Changes to a minibinder against a GyrI-like protein

The target is a GyrI-like small molecule binding domain-containing protein from Alphaproteobacteria.

Target sequence: MGLFDFFGGGKKSEAKSGVLEVAWSKNAAGKFRRLPFVELAKENVSGVSAIYVIWHGGVKPGWVYVGMAEDLAMDITDAKQSSEIMSYDMRGGVFITWQTFPAKIAPGVFAFLSDVLQPEVRNPEVDMYMNKEHVKVLPPGYTKESFSRLIG

Starting binder sequence: NKIKILIYQVEKFIRISKNILKALKNAIKKLKKAKNGKKAEKIKKKIKKIIEFFIRLEKSFIKKVKIALQ

Predicted structure:
């Protein structure tokens, strides 16, 4: 039984050769959150270890940052104060999502997402995990089909 | 709130720095045992990469601390 079985809703997900589906966090309206407007008191993310992904919208969307938080509330606060990250808000808004992963696979997910997304603002912590075995997951907003076309 | 962020960043930096120091100590032990120049050169390149990583991490840490201290 693989660690990824917990992400496969009513259908058990197997890590055969595919990319695992992830329930990236959305607000109550089912939409991804605008980073500047995240209200930490309402999110229950204090002390939560998670992988988070930041991107910007607009006519030409792009990935901004990938992080592996020990305390997600602290990382979100830091991101909201980062001029490097927040400078992208003028390009159609800056958005964030996150998800928890078992501690044994979180570094592999972080390494995979950092590599495949190539975010504009580099997280220097990624250097600790460059040789880590990747754990393939669907990035926010992708289906297995659309992601397969992206990575070829 | 700035104090909480500062503590978080400092504690994180200390933990990662300890891991980096351990990696450097191990690399130095291997360098002392290297029997030929080709082996020694490979280890020296690894040490250089570890040091370059630490410099990048330090720069990121300083940026976050400067914001918290403003």
């Amino acid at each position: 039984m693989g660690l990824f079985d917990f992400f496969g809703g009513g259908k058990k997900s197997e890590a055969k050769s595919g990319v695992l589906e992830v329930a990236w966090s959305k607000n109550a309206a089912g939409k991804f959150r605008r980073l500047p407007f995240v209200e930490l008191a309402k999110e229950n993310v204090s002390g939560v270890s998670a992988i988070y992904v930041i991107w910007h919208g607009g006519v030409k969307p792009g990935w901004v940052y990938v992080g592996m938080a020990e305390d997600l509330a602290m990382d979100i606060t830091d991101a909201k104060q980062s001029s490097e990250i927040m400078s992208y808000d003028m390009r159609g808004g800056v958005f964030i999502t996150w998800q928890t992963f078992p501690a044994k696979i979180a570094p592999g997910v972080f390494a995979f997402l950092s590599d495949v997304l190539q975010p504009e603002v580099r997280n220097p912590e990624v250097d600790m995990y460059m040789n880590k075995e990747h754990v393939k997951v669907l990035p926010p907003g992708y289906t297995k089909e659309s992601f397969s076309r992206l990575i070829g | 709130n700035k104090i909480k962020i500062l503590i978080y960043q400092v504690e994180k930096f200390i933990r990662i720095s300890k891991n980096i120091l351990k990696a450097l100590k191990n690399a130095i032990k291997k360098l002392k045992k290297a029997k030929n120049g080709k082996k020694a050169e490979k280890i020296k390149k690894k040490i250089k990469k570890i040091i370059e990583f630490f410099i990048r991490l330090e720069k990121s840490f300083i940026k976050k601390v400067k914001i918290a201290l403003q």

All structures here are predicted, and every statement about binding is computed from them rather than measured.

Candidate 1 makes the binder changes Q9R and R56Q. Q9 grazes target D78, while R56 forms a salt bridge with target D127 and lies near the like-charged target R122. Predicted affinity is lower than for the starting design, and no reliable pose emerges. Losing the bridge may matter, but the two changes cannot be separated.

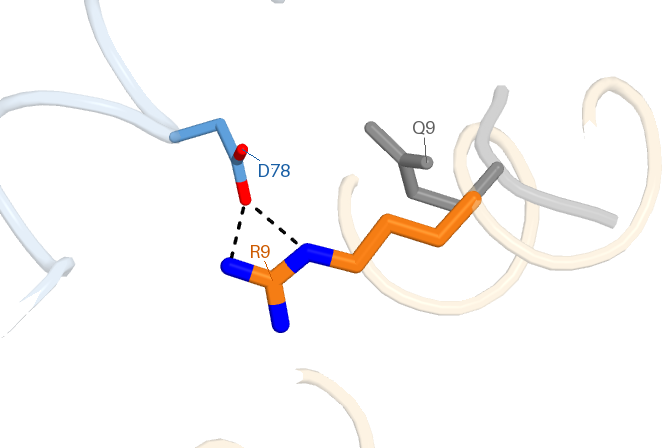
Q9R beside target D78, with the old side chain gray, the new one orange and target residues blue. Dashes in these pictures mark polar contacts in a single prediction; the text counts only contacts that most of the models share.

Candidate 2 pairs F53Y with K63P in the second helix. F53 rests against target D127 and M128, and K63 bridges to target E84. Computed binding goes down, and the binder's placement is uncertain. Proline lacks the backbone NH that a helix needs, making it a plausible cause.

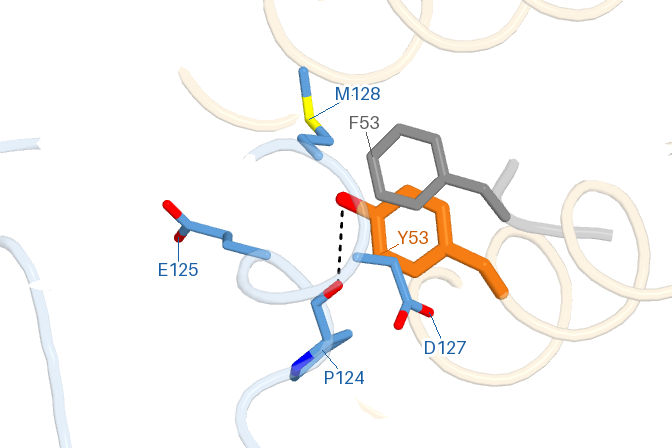
F53Y with target P124, E125, D127 and M128.

Candidate 3 is K64S alone, at a lysine that lies against target D78 and forms a salt bridge with it. The change is predicted to destabilize the complex, leaving no dependable pose. Serine is probably too short, and lacks the charge, to replace that contact.

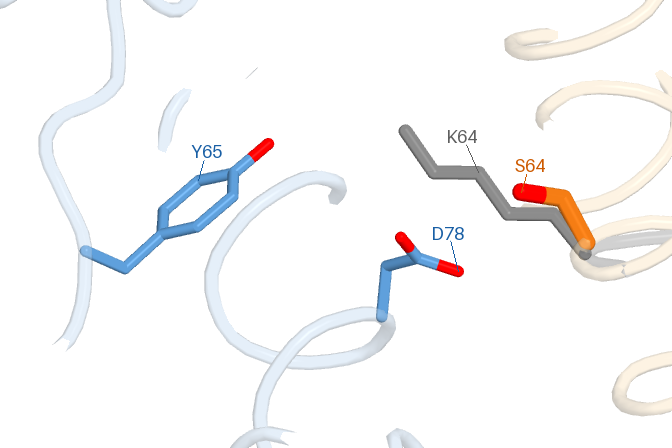
K64S overlaid on the earlier design's pose, with target Y65 and D78.

Candidate 4 carries N1S, at the binder's tip, and K44R, in the second helix. Neither original residue has a lasting target contact. Predicted affinity is about the same. The replacements also stay clear of the target, and the starting sequence remains the working design.

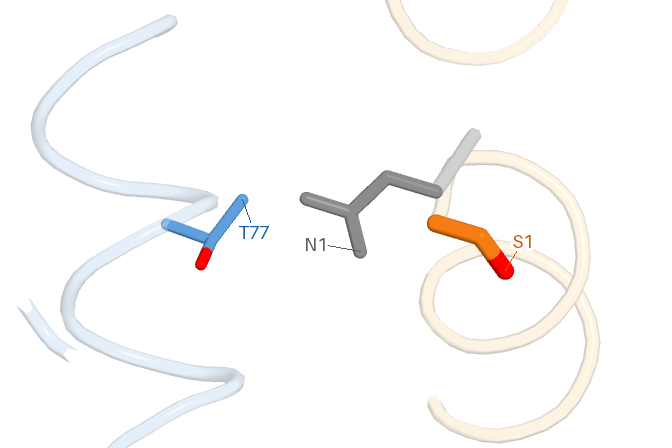
N1S with target T77.

Candidate 5 combines I5H and R15N in the first helix. I5 leans on target T77, and R15 pairs with target E70. It ranks worse, with no well-defined pose. Either the loss of nonpolar packing or the loss of the charge pair could be responsible.

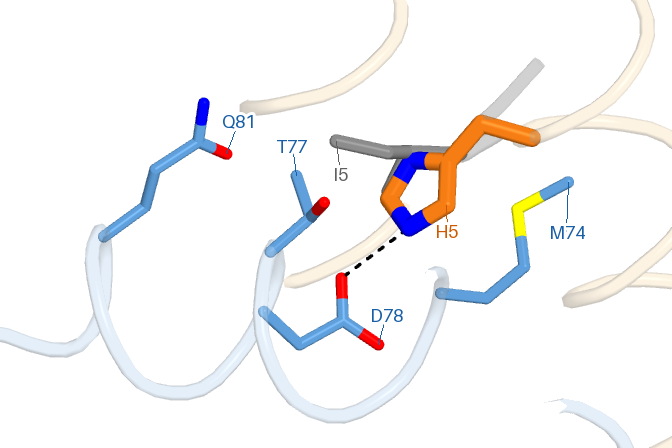
I5H with target M74, T77, D78 and Q81.

Candidate 6 brings K12R, L57I and E58K. K12 bridges to target E125, L57 only brushes that residue, and E58 has no stable partner. Predicted affinity rises, and this becomes the working design. R12 bridges to both target D75 and E125, lies against E125, and hydrogen-bonds to the backbone of target M68. I57 packs against target P124 and E125, K58 stays free, and binder Y8 shifts some packing from target D75 to E70. Arginine's broad guanidinium group can serve several acceptors at once, which likely suits this acidic patch, though I57 and K58 may also contribute.

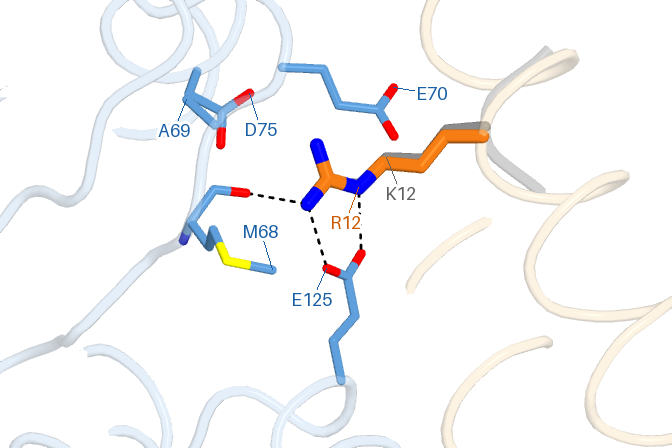
K12R with target M68, A69, E70, D75 and E125.

Candidate 7 introduces Y8F, R12F and R15Y. Y8 hydrogen-bonds to target D75 and the backbone of target E70 and D71, and packs against that loop and target M74. R12 holds the network just described, and R15 pairs with target E70. Computed binding goes down sharply, and the pose is unresolved. Removing a hydroxyl and two positive charges together probably leaves the acidic patch without partners.

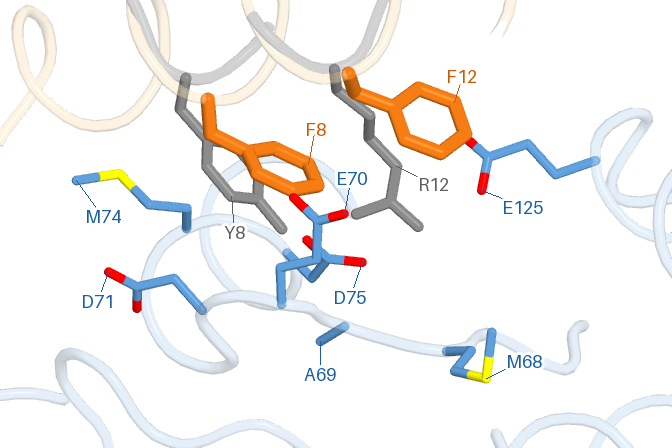
R12F and Y8F overlaid on the earlier design's pose, with target M68, A69, E70, D71, M74, D75 and E125.

Candidate 8 contains K4V, Q9N and I67T. K4 lies against target M74, Q9 now hydrogen-bonds to target D78, and I67 rests on target Q81. Predicted affinity falls. The binder docks differently, with N9 hydrogen-bonded to target E125, and V4 and T67 just reaching target P124 and M128 respectively. The smaller side chains may fail to hold the original arrangement.

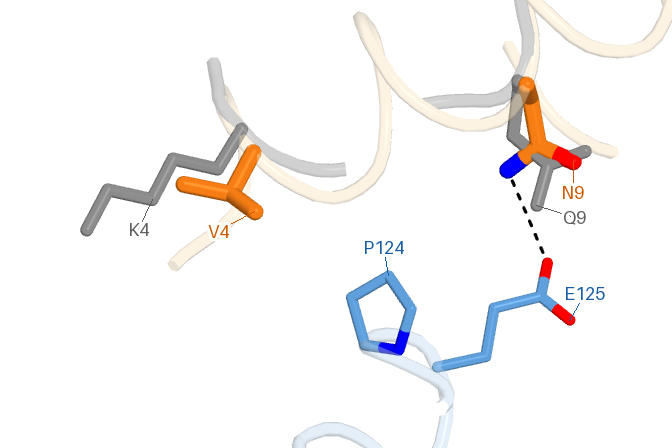
Q9N and K4V, with the old binder overlaid on the new pose, near target P124 and E125.

Candidate 9 has Q9L, I16L and F53I. Q9 bonds to target D78, I16 packs against target E125 and M128, and F53 against target D127 and M128. It ranks about level with the working design and is not kept. The pose changes: L16 meets target M74, while L9 and I53 skim target E125 and S46 respectively. The tie therefore says little about these residues in the original pose.

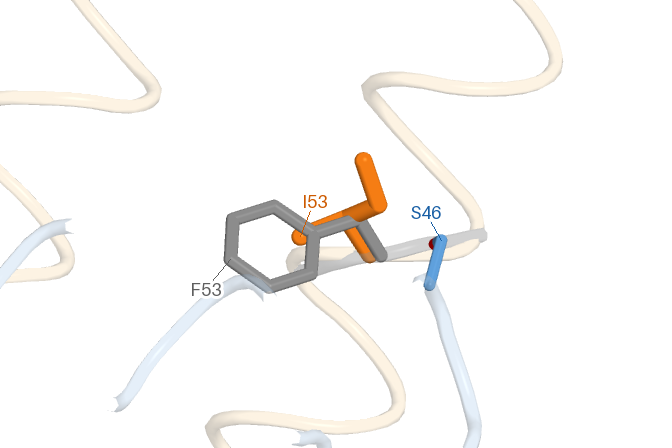
F53I, with the old binder overlaid on the new pose, near target S46.

Candidate 10 makes Q9H, F53L and I57K. Q9 again starts with its bond to target D78, while F53 and I57 together cover target P124, E125, D127 and M128. Predicted affinity is much lower, with no trustworthy placement. A charged lysine may fit poorly against the target's proline, but it is not tested alone.

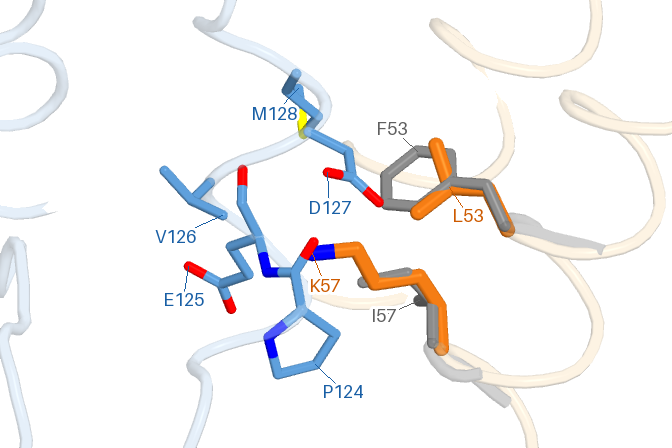
I57K and F53L overlaid on the earlier design's pose, with target P124 through M128.

Candidate 11 joins Y8E, Q9L and S60G. Y8 and Q9 supply hydrogen bonds to target E70, D71, D75 and D78, and S60 lightly contacts target P124. The set is predicted to destabilize the complex severely, and no clear pose forms. Glutamate would face several like charges, and glycine may loosen the second helix.

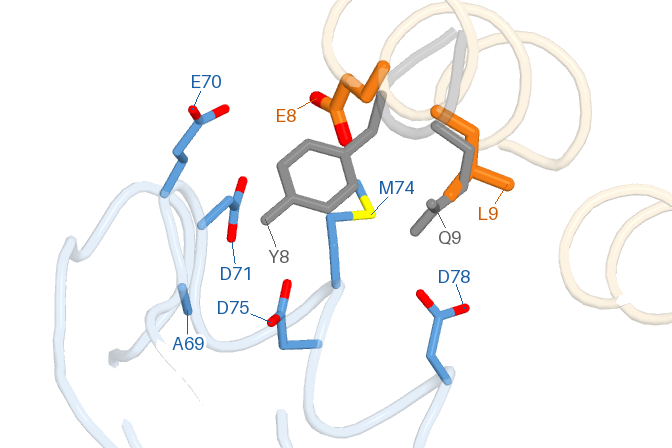
Y8E and Q9L overlaid on the earlier design's pose, with target A69, E70, D71, M74, D75 and D78.

Candidate 12 is K63A, at the lysine paired with target E84. Computed binding is essentially unchanged, and the change is not kept. A63 has no persistent contact, so the bridge appears dispensable. This also suggests that candidate 2 suffers from something other than its loss.

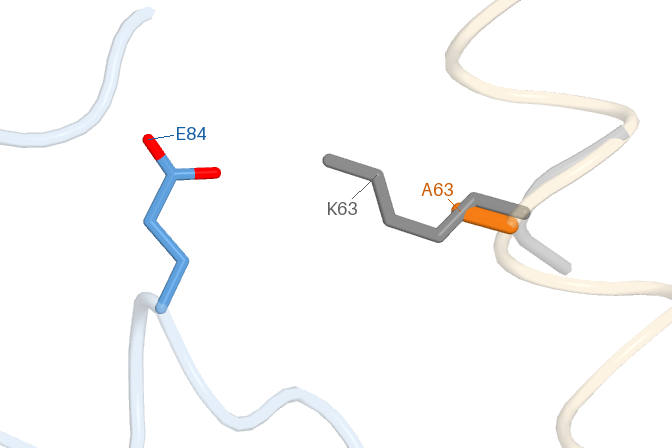
K63A with target E84.

Candidate 13 couples N19M with F53I. N19 just reaches target M128, and F53 packs against target D127 and M128. Predicted affinity is higher, and both changes enter the working design. M19 settles against target M128, I53 keeps the D127 contact, and binder I57 now reaches M128 too. Flexible, nonpolar methionine plausibly covers the target's methionine better than asparagine does, although neither change is isolated.

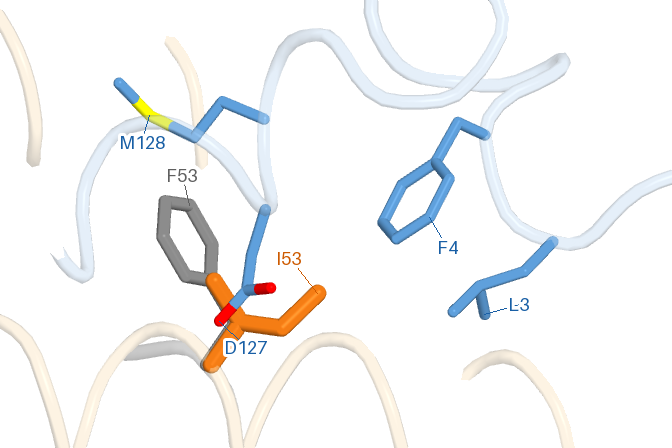
F53I, with the old binder overlaid on the new pose, near target L3, F4, D127 and M128.

Candidate 14 makes I43V and I53T in the second helix. I43 has no regular target contact, and I53 rests on target D127. Predicted affinity holds steady, so neither is kept. V43 stays free, while T53 retains the packing and adds a hydrogen bond to D127, perhaps offsetting its smaller nonpolar surface.

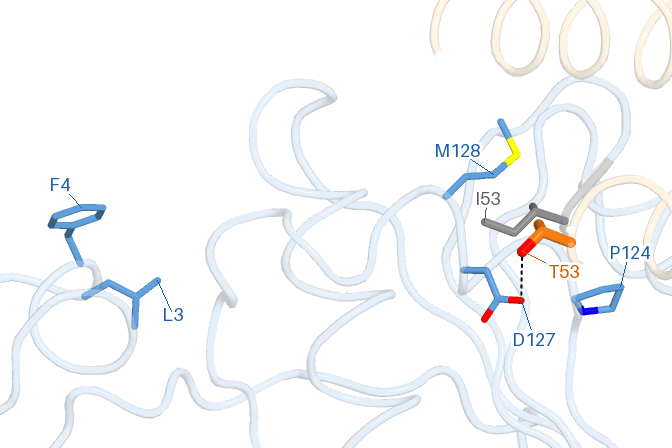
I53T with target L3, F4, P124, D127 and M128.

Candidate 15 is A27F, at a first-helix position with no consistent target contact. It ranks about the same and is set aside. F27 reaches target F6, but this lies near the target's N-terminus, which may be too mobile to offer much.

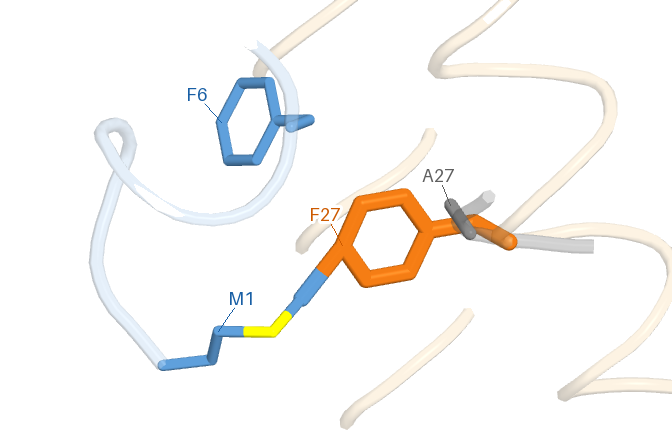
A27F with target M1 and F6.

Candidate 16 is N26M, at the neighboring position, also without a target partner. Computed binding barely moves, and the working design stands. M26 meets target F6, and binder I50 gains a contact with target L3. The added packing does not explain the flat result, unless this segment is indeed a weak anchor.

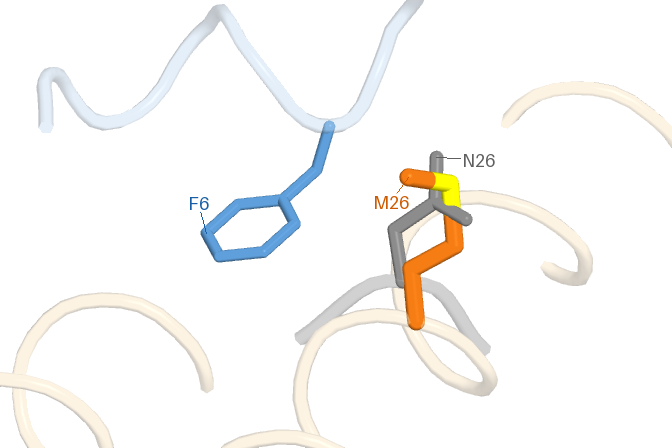
N26M with target F6.

Candidate 17 is A68T, near the end of the second helix, where alanine has no lasting contact. The change is predicted to stabilize the complex and is kept. T68 hydrogen-bonds to target Q81, and binder I5 gains packing against target M74. The hydroxyl likely secures this edge of the interface by pairing with the glutamine amide.

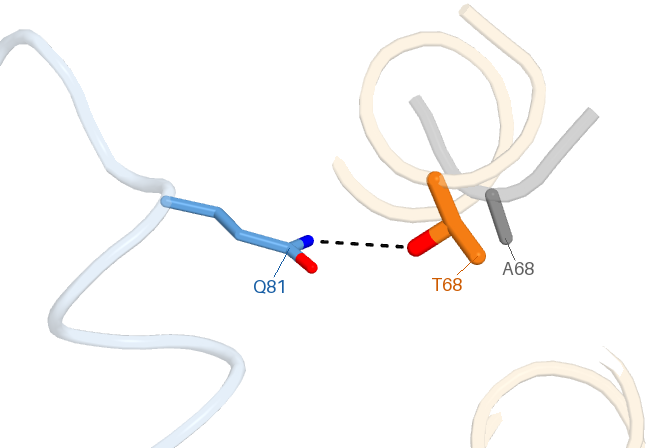
A68T with target Q81.

Candidate 17 is the best design overall, carrying K12R, N19M, F53I, L57I, E58K and A68T. It ranks far better than the start, and its interface is predicted with confidence.

Final binder sequence: NKIKILIYQVERFIRISKMILKALKNAIKKLKKAKNGKKAEKIKKKIKKIIEIFIRIKKSFIKKVKITLQ

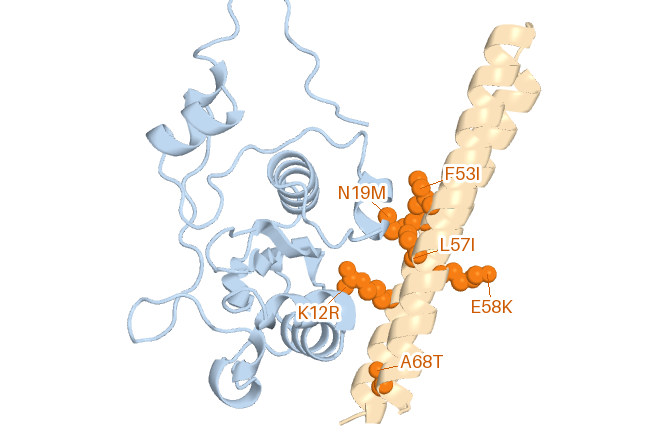
The final complex, with the target pale blue, the binder pale orange and side chains that differ from the start as orange spheres.

The predictions favor a binder that meets this acidic surface with positive charges and hydrogen-bond donors. On the first helix, that means Y8 at target E70, D71 and D75, Q9 at target D78, R12 between target D75 and E125, and R15 at target E70. On the second, R56 pairs with target D127 and T68 bonds to target Q81. Most of these roles are inferred from grouped changes.

Packing surrounds this polar center. Binder I16, M19 and I57 gather around target M128, with M19 also reaching target Y129 and I57 target P124. Binder K4 and I5 cover target M74, and I67 rests on target Q81. Position 53 accepts isoleucine or threonine, and the bridge from K63 is optional. Serine at 64 is disfavored in the starting design, although K64 is not among the final contacts.

The predictions argue against an acid at position 8, stripping the donors from 8, 12 and 15, lysine at 57, and proline or glycine within the second helix, each seen only alongside other changes. Extra nonpolar contact with the target's N-terminal segment brings no computed gain.